Q: How does a small helical protein grip a site where exposed aromatic rings and prolines lie among charged side chains and backbone groups that need hydrogen bonds? The target is the thiol:disulfide interchange protein CycY from Bradyrhizobium diazoefficiens.

Target sequence: GDPSRIPSALIGRPAPQTALPPLEGLQADNVQVPGLDPAAFKGKVSLVNVWASWCVPCHDEAPLLTELGKDKRFQLVGINYKDAADNARRFLGRYGNPFGRVGVDANGRASIEWGVYGVPETFVVGREGTIVYKLVGPITPDNLRSVLLPQMEKALK

Starting minibinder, 92 residues: MSKEYREIGEEMVDLLRKFYGPHPKPEHVFDFFGRILKRDPKTRREYEKLKKRFLEWLERRYFIEYADELADDVALQHVLYMVWLLEDERHR

A model of the two together, with the target as the first chain:
Amino acid sequence: GDPSRIPSALIGRPAPQTALPPLEGLQADNVQVPGLDPAAFKGKVSLVNVWASWCVPCHDEAPLLTELGKDKRFQLVGINYKDAADNARRFLGRYGNPFGRVGVDANGRASIEWGVYGVPETFVVGREGTIVYKLVGPITPDNLRSVLLPQMEKALK
Amino acid sequence: MSKEYREIGEEMVDLLRKFYGPHPKPEHVFDFFGRILKRDPKTRREYEKLKKRFLEWLERRYFIEYADELADDVALQHVLYMVWLLEDERHR
Repeated sequence: GDPSRIPSALIGRPAPQTALPPLEGLQADNVQVPGLDPAAFKGKVSLVNVWASWCVPCHDEAPLLTELGKDKRFQLVGINYKDAADNARRFLGRYGNPFGRVGVDANGRASIEWGVYGVPETFVVGREGTIVYKLVGPITPDNLRSVLLPQMEKALK
Repeated sequence: MSKEYREIGEEMVDLLRKFYGPHPKPEHVFDFFGRILKRDPKTRREYEKLKKRFLEWLERRYFIEYADELADDVALQHVLYMVWLLEDERHR
């Protein structure tokens, strides 16, 4: 019930359907990492992380996202919020790219559709493409163990 | 968290406290940037000094170059996170 933890009105609803262009020049195994495609949520449990290279708490959580990206039960998707492409690529180079898809939200409008006005925020999207959980603020070792991983695992069932 | 990053953020929140009381909320951050900074030149000058300190710290720490049009957006997000963090700390 605290202002620091605002429930999302979008929980229980389909993820926003706006596709986002890829972060140009971001490659995995010499292939351009694709943008955000809402159809790609179907059949997978996805973690959607809204981030920017200039966002200090995004740097703090990045190593945890890198470790999460090794867990192939989950699809990690990034939304790059109001950033410069060179800076965003450098950020992902610094920490390793955990995301199988990165969508660019250069003007911040798509993030508004996700109910995001600040970074970072992280969503769990279920196999039906429905948002099932929202975490405001950075992923930490404590909230990853106590809240986020349990929500991701619940969504697998 | 860096002491300098935290200190700059708290000084920025102190500017908000002059208008919204001791515990500003996220909506106050948006009002501050959307209205107060446009109408109060003294506060704008104080904010500009803090913004410059923050952006210089950020460039040194993470080697980031900014487009000038993003500078206020970056500072807004810093203040927003500080408001969230201070509120979270009050309720622990």

A: It has to cover nonpolar surface while giving partners to the polar groups it hides from water. Every structure and binding outcome here is computed, and none is measured.

Q: What do R60→K, D88→Q and H91→K do to the binder?

A: Predicted affinity rises slightly, and this variant becomes the working design. None of these positions in helices 3 and 4 holds a lasting contact before or after. Binder F63 gains a backbone hydrogen bond to target R90, but the link to the mutations is unclear.

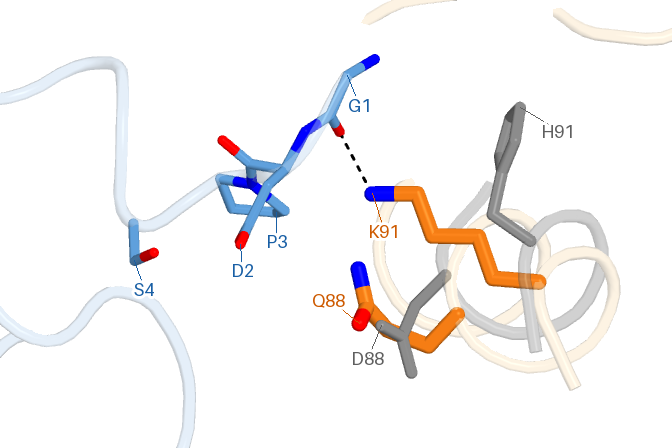
H91→K and D88→Q with target G1, D2, P3 and S4, showing old side chains in gray, new ones in orange and target residues in blue. In every panel, a dashed line is a polar contact in that particular model; the text counts only contacts that most of the models share.

Q: What about adding Y62→S and K91→Y?

A: They are predicted to impair binding and are dropped. Binder Y62, in helix 3, rests against target H59, whereas serine only grazes target R90. Losing that ring may outweigh the new contact between binder Y91 and target P3.

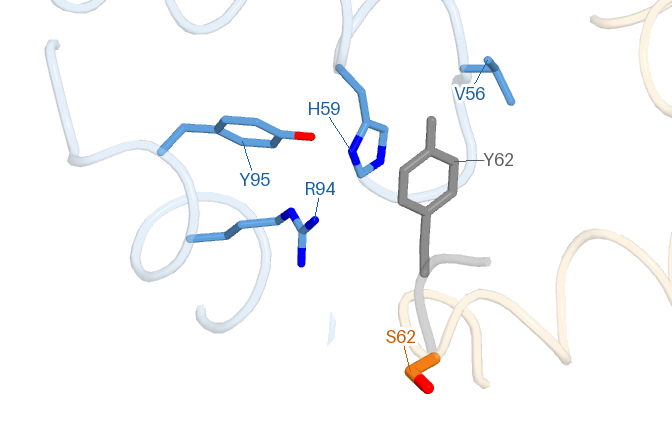
Y62→S with target V56, H59, R94 and Y95.

Q: And I64→V, D73→E and Y81→F?

A: Predicted affinity holds level, so the working design stays. The longer binder E73 keeps the salt bridge to target K82 and adds a hydrogen bond to the target's Y81. Binder V64 and F81 keep their predecessors' partners.

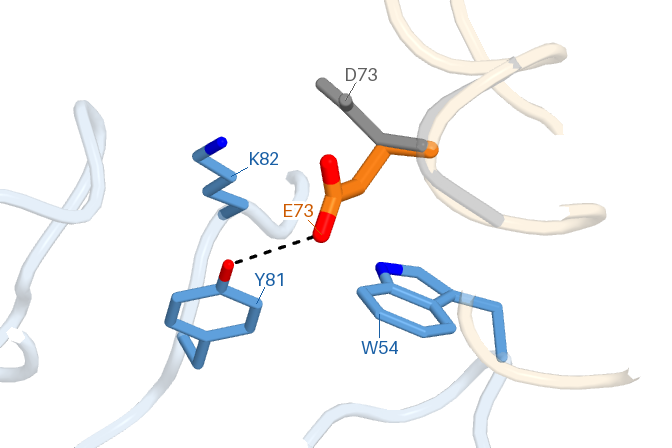
D73→E with target W54, Y81 and K82.

Q: How do E27→S, K42→E and F63→G fare?

A: Predicted binding hardly changes, and none is kept. Binder positions 27 and 42 have little or no contact. Glycine at loop position 63 still bonds to target R90 through its backbone, an interaction that needs no ring.

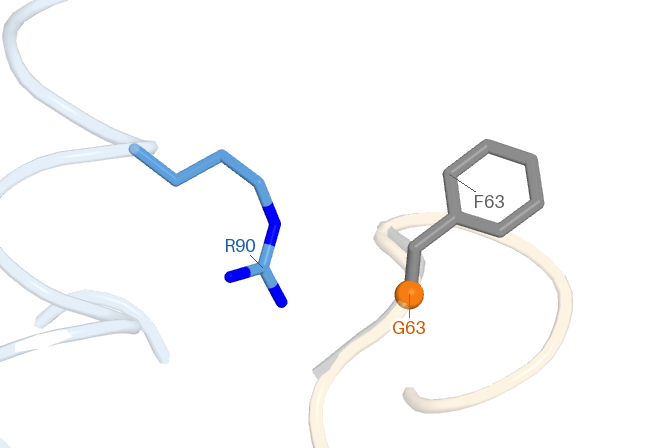
F63→G with target R90.

Q: What follows from E65→K and W84→Y?

A: Predicted affinity falls slightly, so both are set aside. Binder K65 retains the backbone bond to target N87 but brings positive charge near target R90. In helix 4, Y84 gains a hydrogen bond to the backbone of target V136 yet loses tryptophan's contact with target P138. Either repulsion or reduced coverage could be responsible.

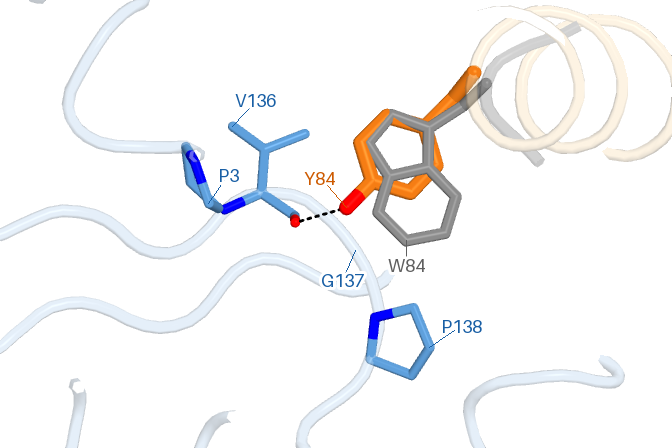
W84→Y with target P3, V136, G137 and P138.

Q: Suppose the mutations are Y62→L, E65→Q and Y81→M?

A: Predicted affinity falls steeply, and the variant is discarded. All three positions keep their partners, but binder F63 loses its bond to target R90, and binder Q77 its bond to the backbone of target Y117. Flexible methionine may fit target P57 and P138 less well than a flat ring, though its effect is not isolated.

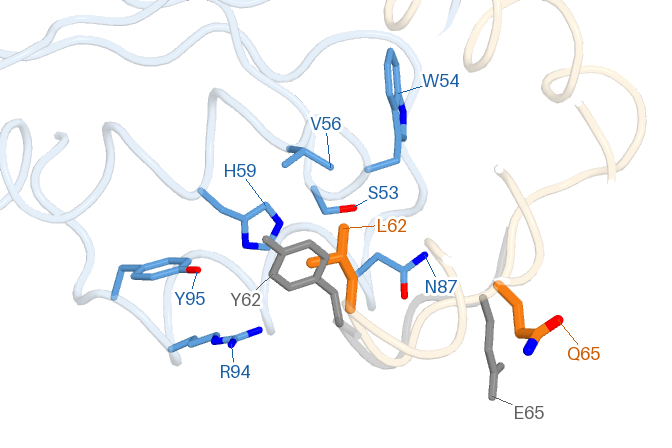
Y62→L and E65→Q with target residues including W54, H59 and N87.

Q: What of F30→W, E65→N and L70→E?

A: This set is predicted to impair binding slightly and is not retained. Binder W30, in helix 2, stays on target Y117 and also reaches target P3. However, binder N65 loses the backbone bond to target N87, and binder E70 gives up leucine's packing against target K82 without forming a salt bridge. Those losses may offset the larger ring.

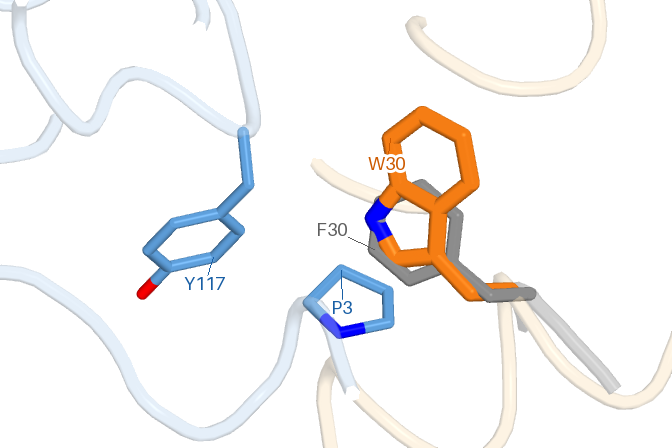
F30→W with target P3 and Y117.

Q: And H23→D with W57→Y?

A: Predicted affinity is about the same, leaving the working design in place. Binder position 23 makes no lasting contact. Y57, in helix 3, only brushes target V56 where tryptophan packed against it, suggesting that the larger ring is dispensable.

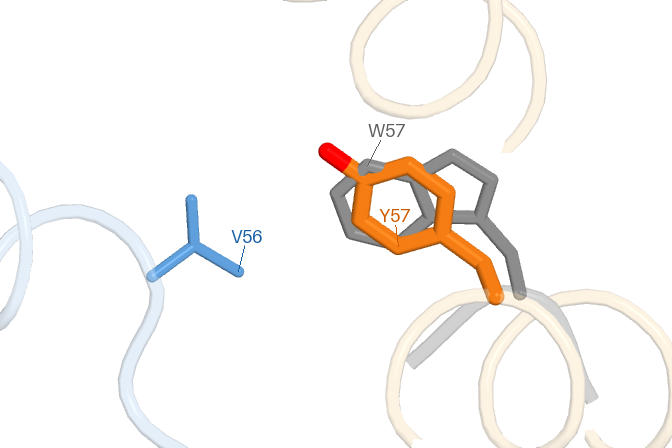
W57→Y with target V56.

Q: What happens with Y5→A and I64→V?

A: There is no clear change in predicted binding, so this variant is not adopted. Binder A5, in helix 1, still touches target V56, and binder M1 and F54 join it, perhaps compensating for the missing ring. In the loop, valine meets target W54 as isoleucine does.

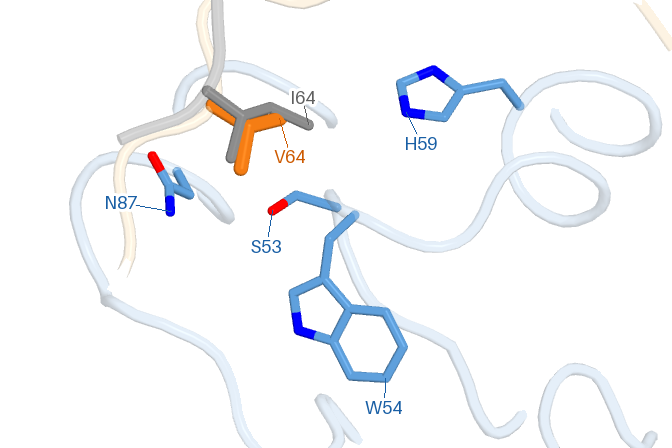
I64→V with target S53, W54, H59 and N87.

Q: How about Q77→L, Y81→I and K91→N?

A: They are predicted to impair binding severely and are rejected. No reliable bound arrangement emerges, so the new contacts are unknown. In the working design, Q77 hydrogen-bonds to the backbone of target Y117 and V119, which leucine's side chain cannot do. Losing those bonds, binder Y81's ring against the prolines, or both is a plausible cause.

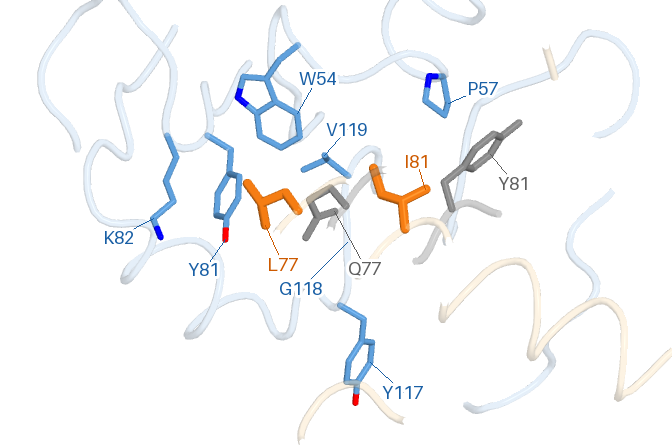
Q77→L and Y81→I with target residues including W54, P57, Y117 and V119.

Q: What do K60→R, Y66→V and Y81→F give?

A: Predicted affinity rises, making this the working design. Binder R60 has no stable partner, and loop position 66 trades one glancing contact for another. Binder F81 stays against target P57 and P138, while binder I64 gains contact with target N87. Shedding the hydroxyl may suit the nonpolar prolines, but Y81→F also appears in a neutral variant, so it cannot take sole credit.

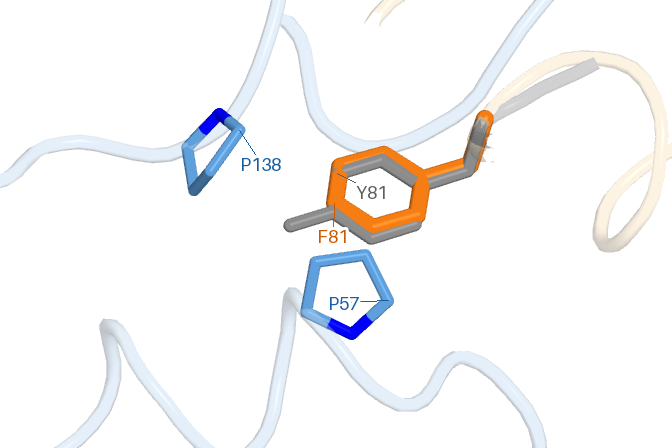
Y81→F with target P57 and P138.

Q: From there, what about Y5→A, W57→Y and L80→Q?

A: Predicted affinity stays level, and they are not carried forward. Binder Q80 gains a hydrogen bond to the backbone of target Y117 as binder Q77 loses its own, possibly an even trade. At target V56, binder A5 stays in contact and Y57 recedes, while binder M1 and F54 move in.

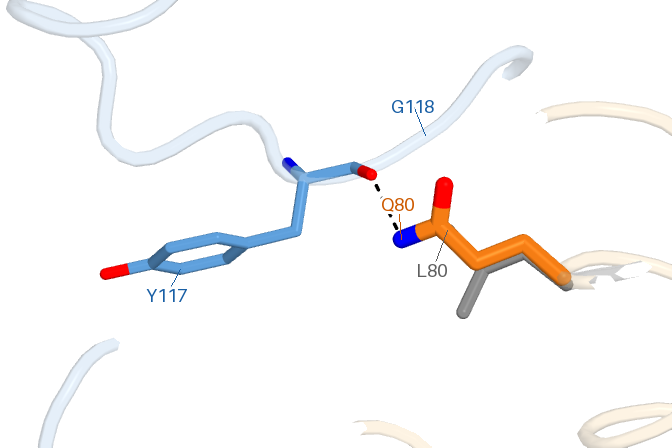
L80→Q with target Y117 and G118.

Q: And P26→K with L70→E?

A: Predicted binding is essentially unaltered, so neither is kept. Binder K26, in helix 2, gains packing against target Y117, while E70 again loses contact with target K82. The effects may cancel, or both may be small.

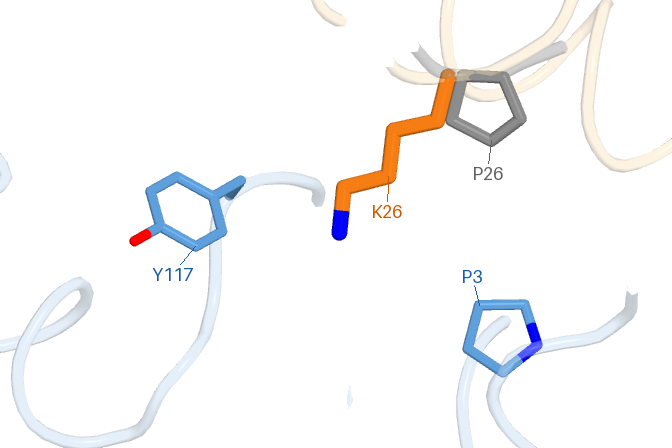
P26→K with target P3 and Y117.

Q: What comes of H23→N, E27→G and F30→Y?

A: The prediction barely moves, and the working design stands. Binder N23 and G27 have little or no contact. Binder Y30 hydrogen-bonds to the backbone of target Y117, but binder Q77 again loses that bond, suggesting that one partner merely replaces another.

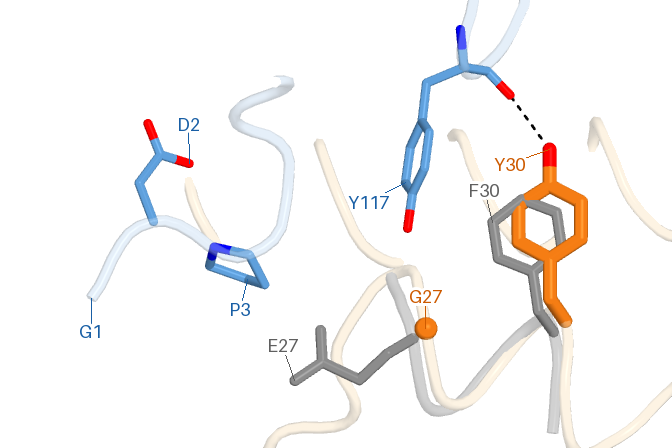
F30→Y and E27→G with target G1, D2, P3 and Y117.

Q: How do F30→N, L58→M and F81→T compare?

A: Predicted affinity falls sharply, and they are dropped. The binder shifts on the target. Its N30 loses target Y117, its T81 reaches target P57 but not P138, and its W84 leaves target G137 and P138. Binder M58 keeps target W54 and adds V56, so the two lost rings seem the likelier cause.

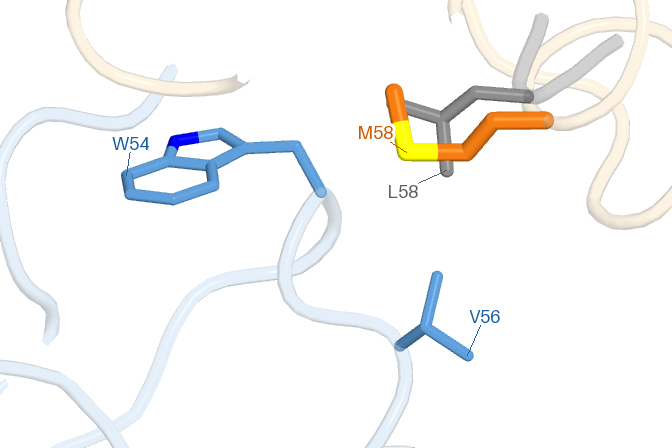
L58→M with target W54 and V56.

Q: What about E11→K, R61→K and D73→E?

A: Predicted affinity is much the same, and the variant is passed over. Binder position 11 stays out of contact, and K61 only grazes target R94, where arginine places a like charge nearby. Binder E73 again keeps the salt bridge and adds a bond to target Y81, with no evident benefit.

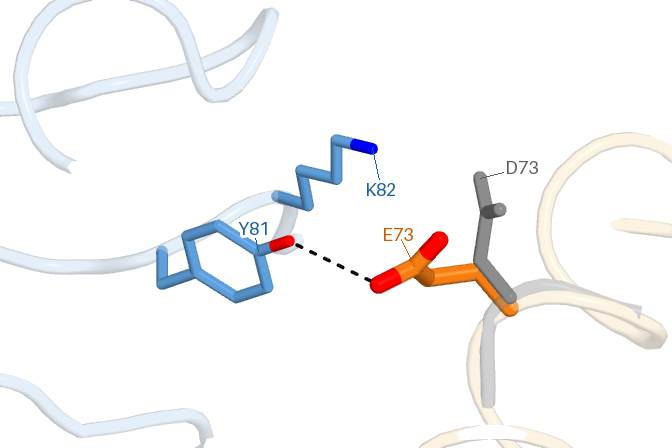
D73→E with target Y81 and K82.

Q: And Y5→A with I64→V on the present working design?

A: Here they are predicted to improve binding slightly, and both are kept. Binder M1 and F54 again join A5 around target V56, while binder V64 sits against target S53 and N87 instead of W54 and N87. The same pair is neutral on the earlier background, so this small gain may depend on context.

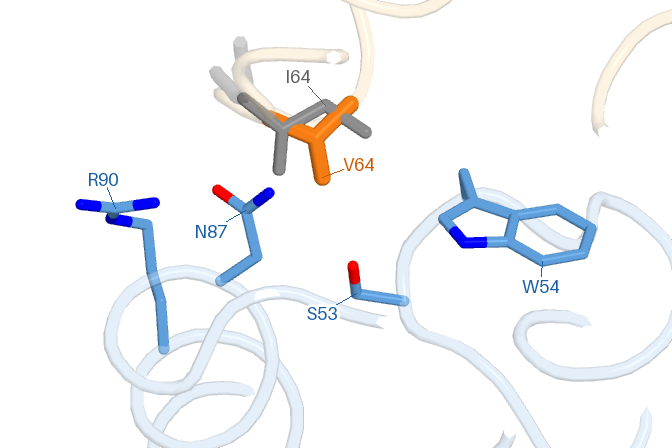
I64→V with target S53, W54, N87 and R90.

Q: Which design comes out best overall?

A: That one, with predicted affinity far above the start. It carries Y5→A, I64→V, Y66→V, Y81→F, D88→Q and H91→K, with position 60 back to arginine.

Its sequence: MSKEAREIGEEMVDLLRKFYGPHPKPEHVFDFFGRILKRDPKTRREYEKLKKRFLEWLERRYFVEVADELADDVALQHVLFMVWLLEQERKR

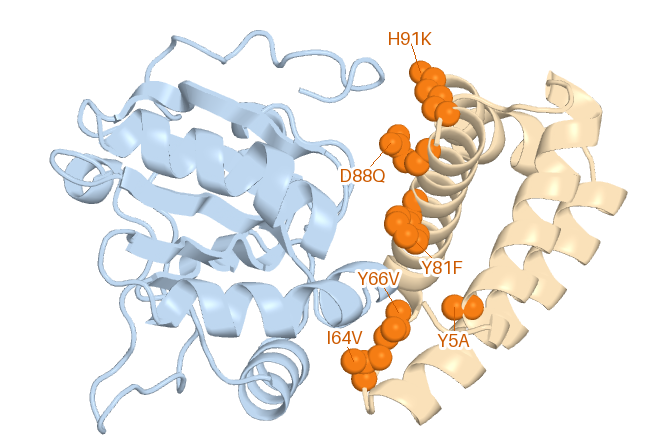
The whole complex, with the target pale blue, the binder pale orange and side chains that differ from the start as orange spheres.

Q: So what does this target want from a binder?

A: The predictions favor a helix 4 that combines rings with well-placed polar groups. That means an aromatic at 81 against target P57 and P138, and tryptophan at 84 across target V136 to P138. It also means glutamine at 77 bonding to the backbone of target Y117 and V119, and either acidic residue at 73 paired with target K82.

Elsewhere they favor rings at binder 30 and 62, against target Y117 and H59 respectively. Nonpolar binder L58 and V74 cover target W54, and the loop backbone at 63 and 65 bonds to target R90 and N87. Smaller side chains are tolerated at binder 5, 57 and 64.

They argue against removing the rings at binder 30, 62 and especially 81, making 77 nonpolar and, more weakly, putting positive charge at 65. Extra hydrogen bonds bring no clear predicted gain. Because every variant combines mutations, each of these preferences remains an inference.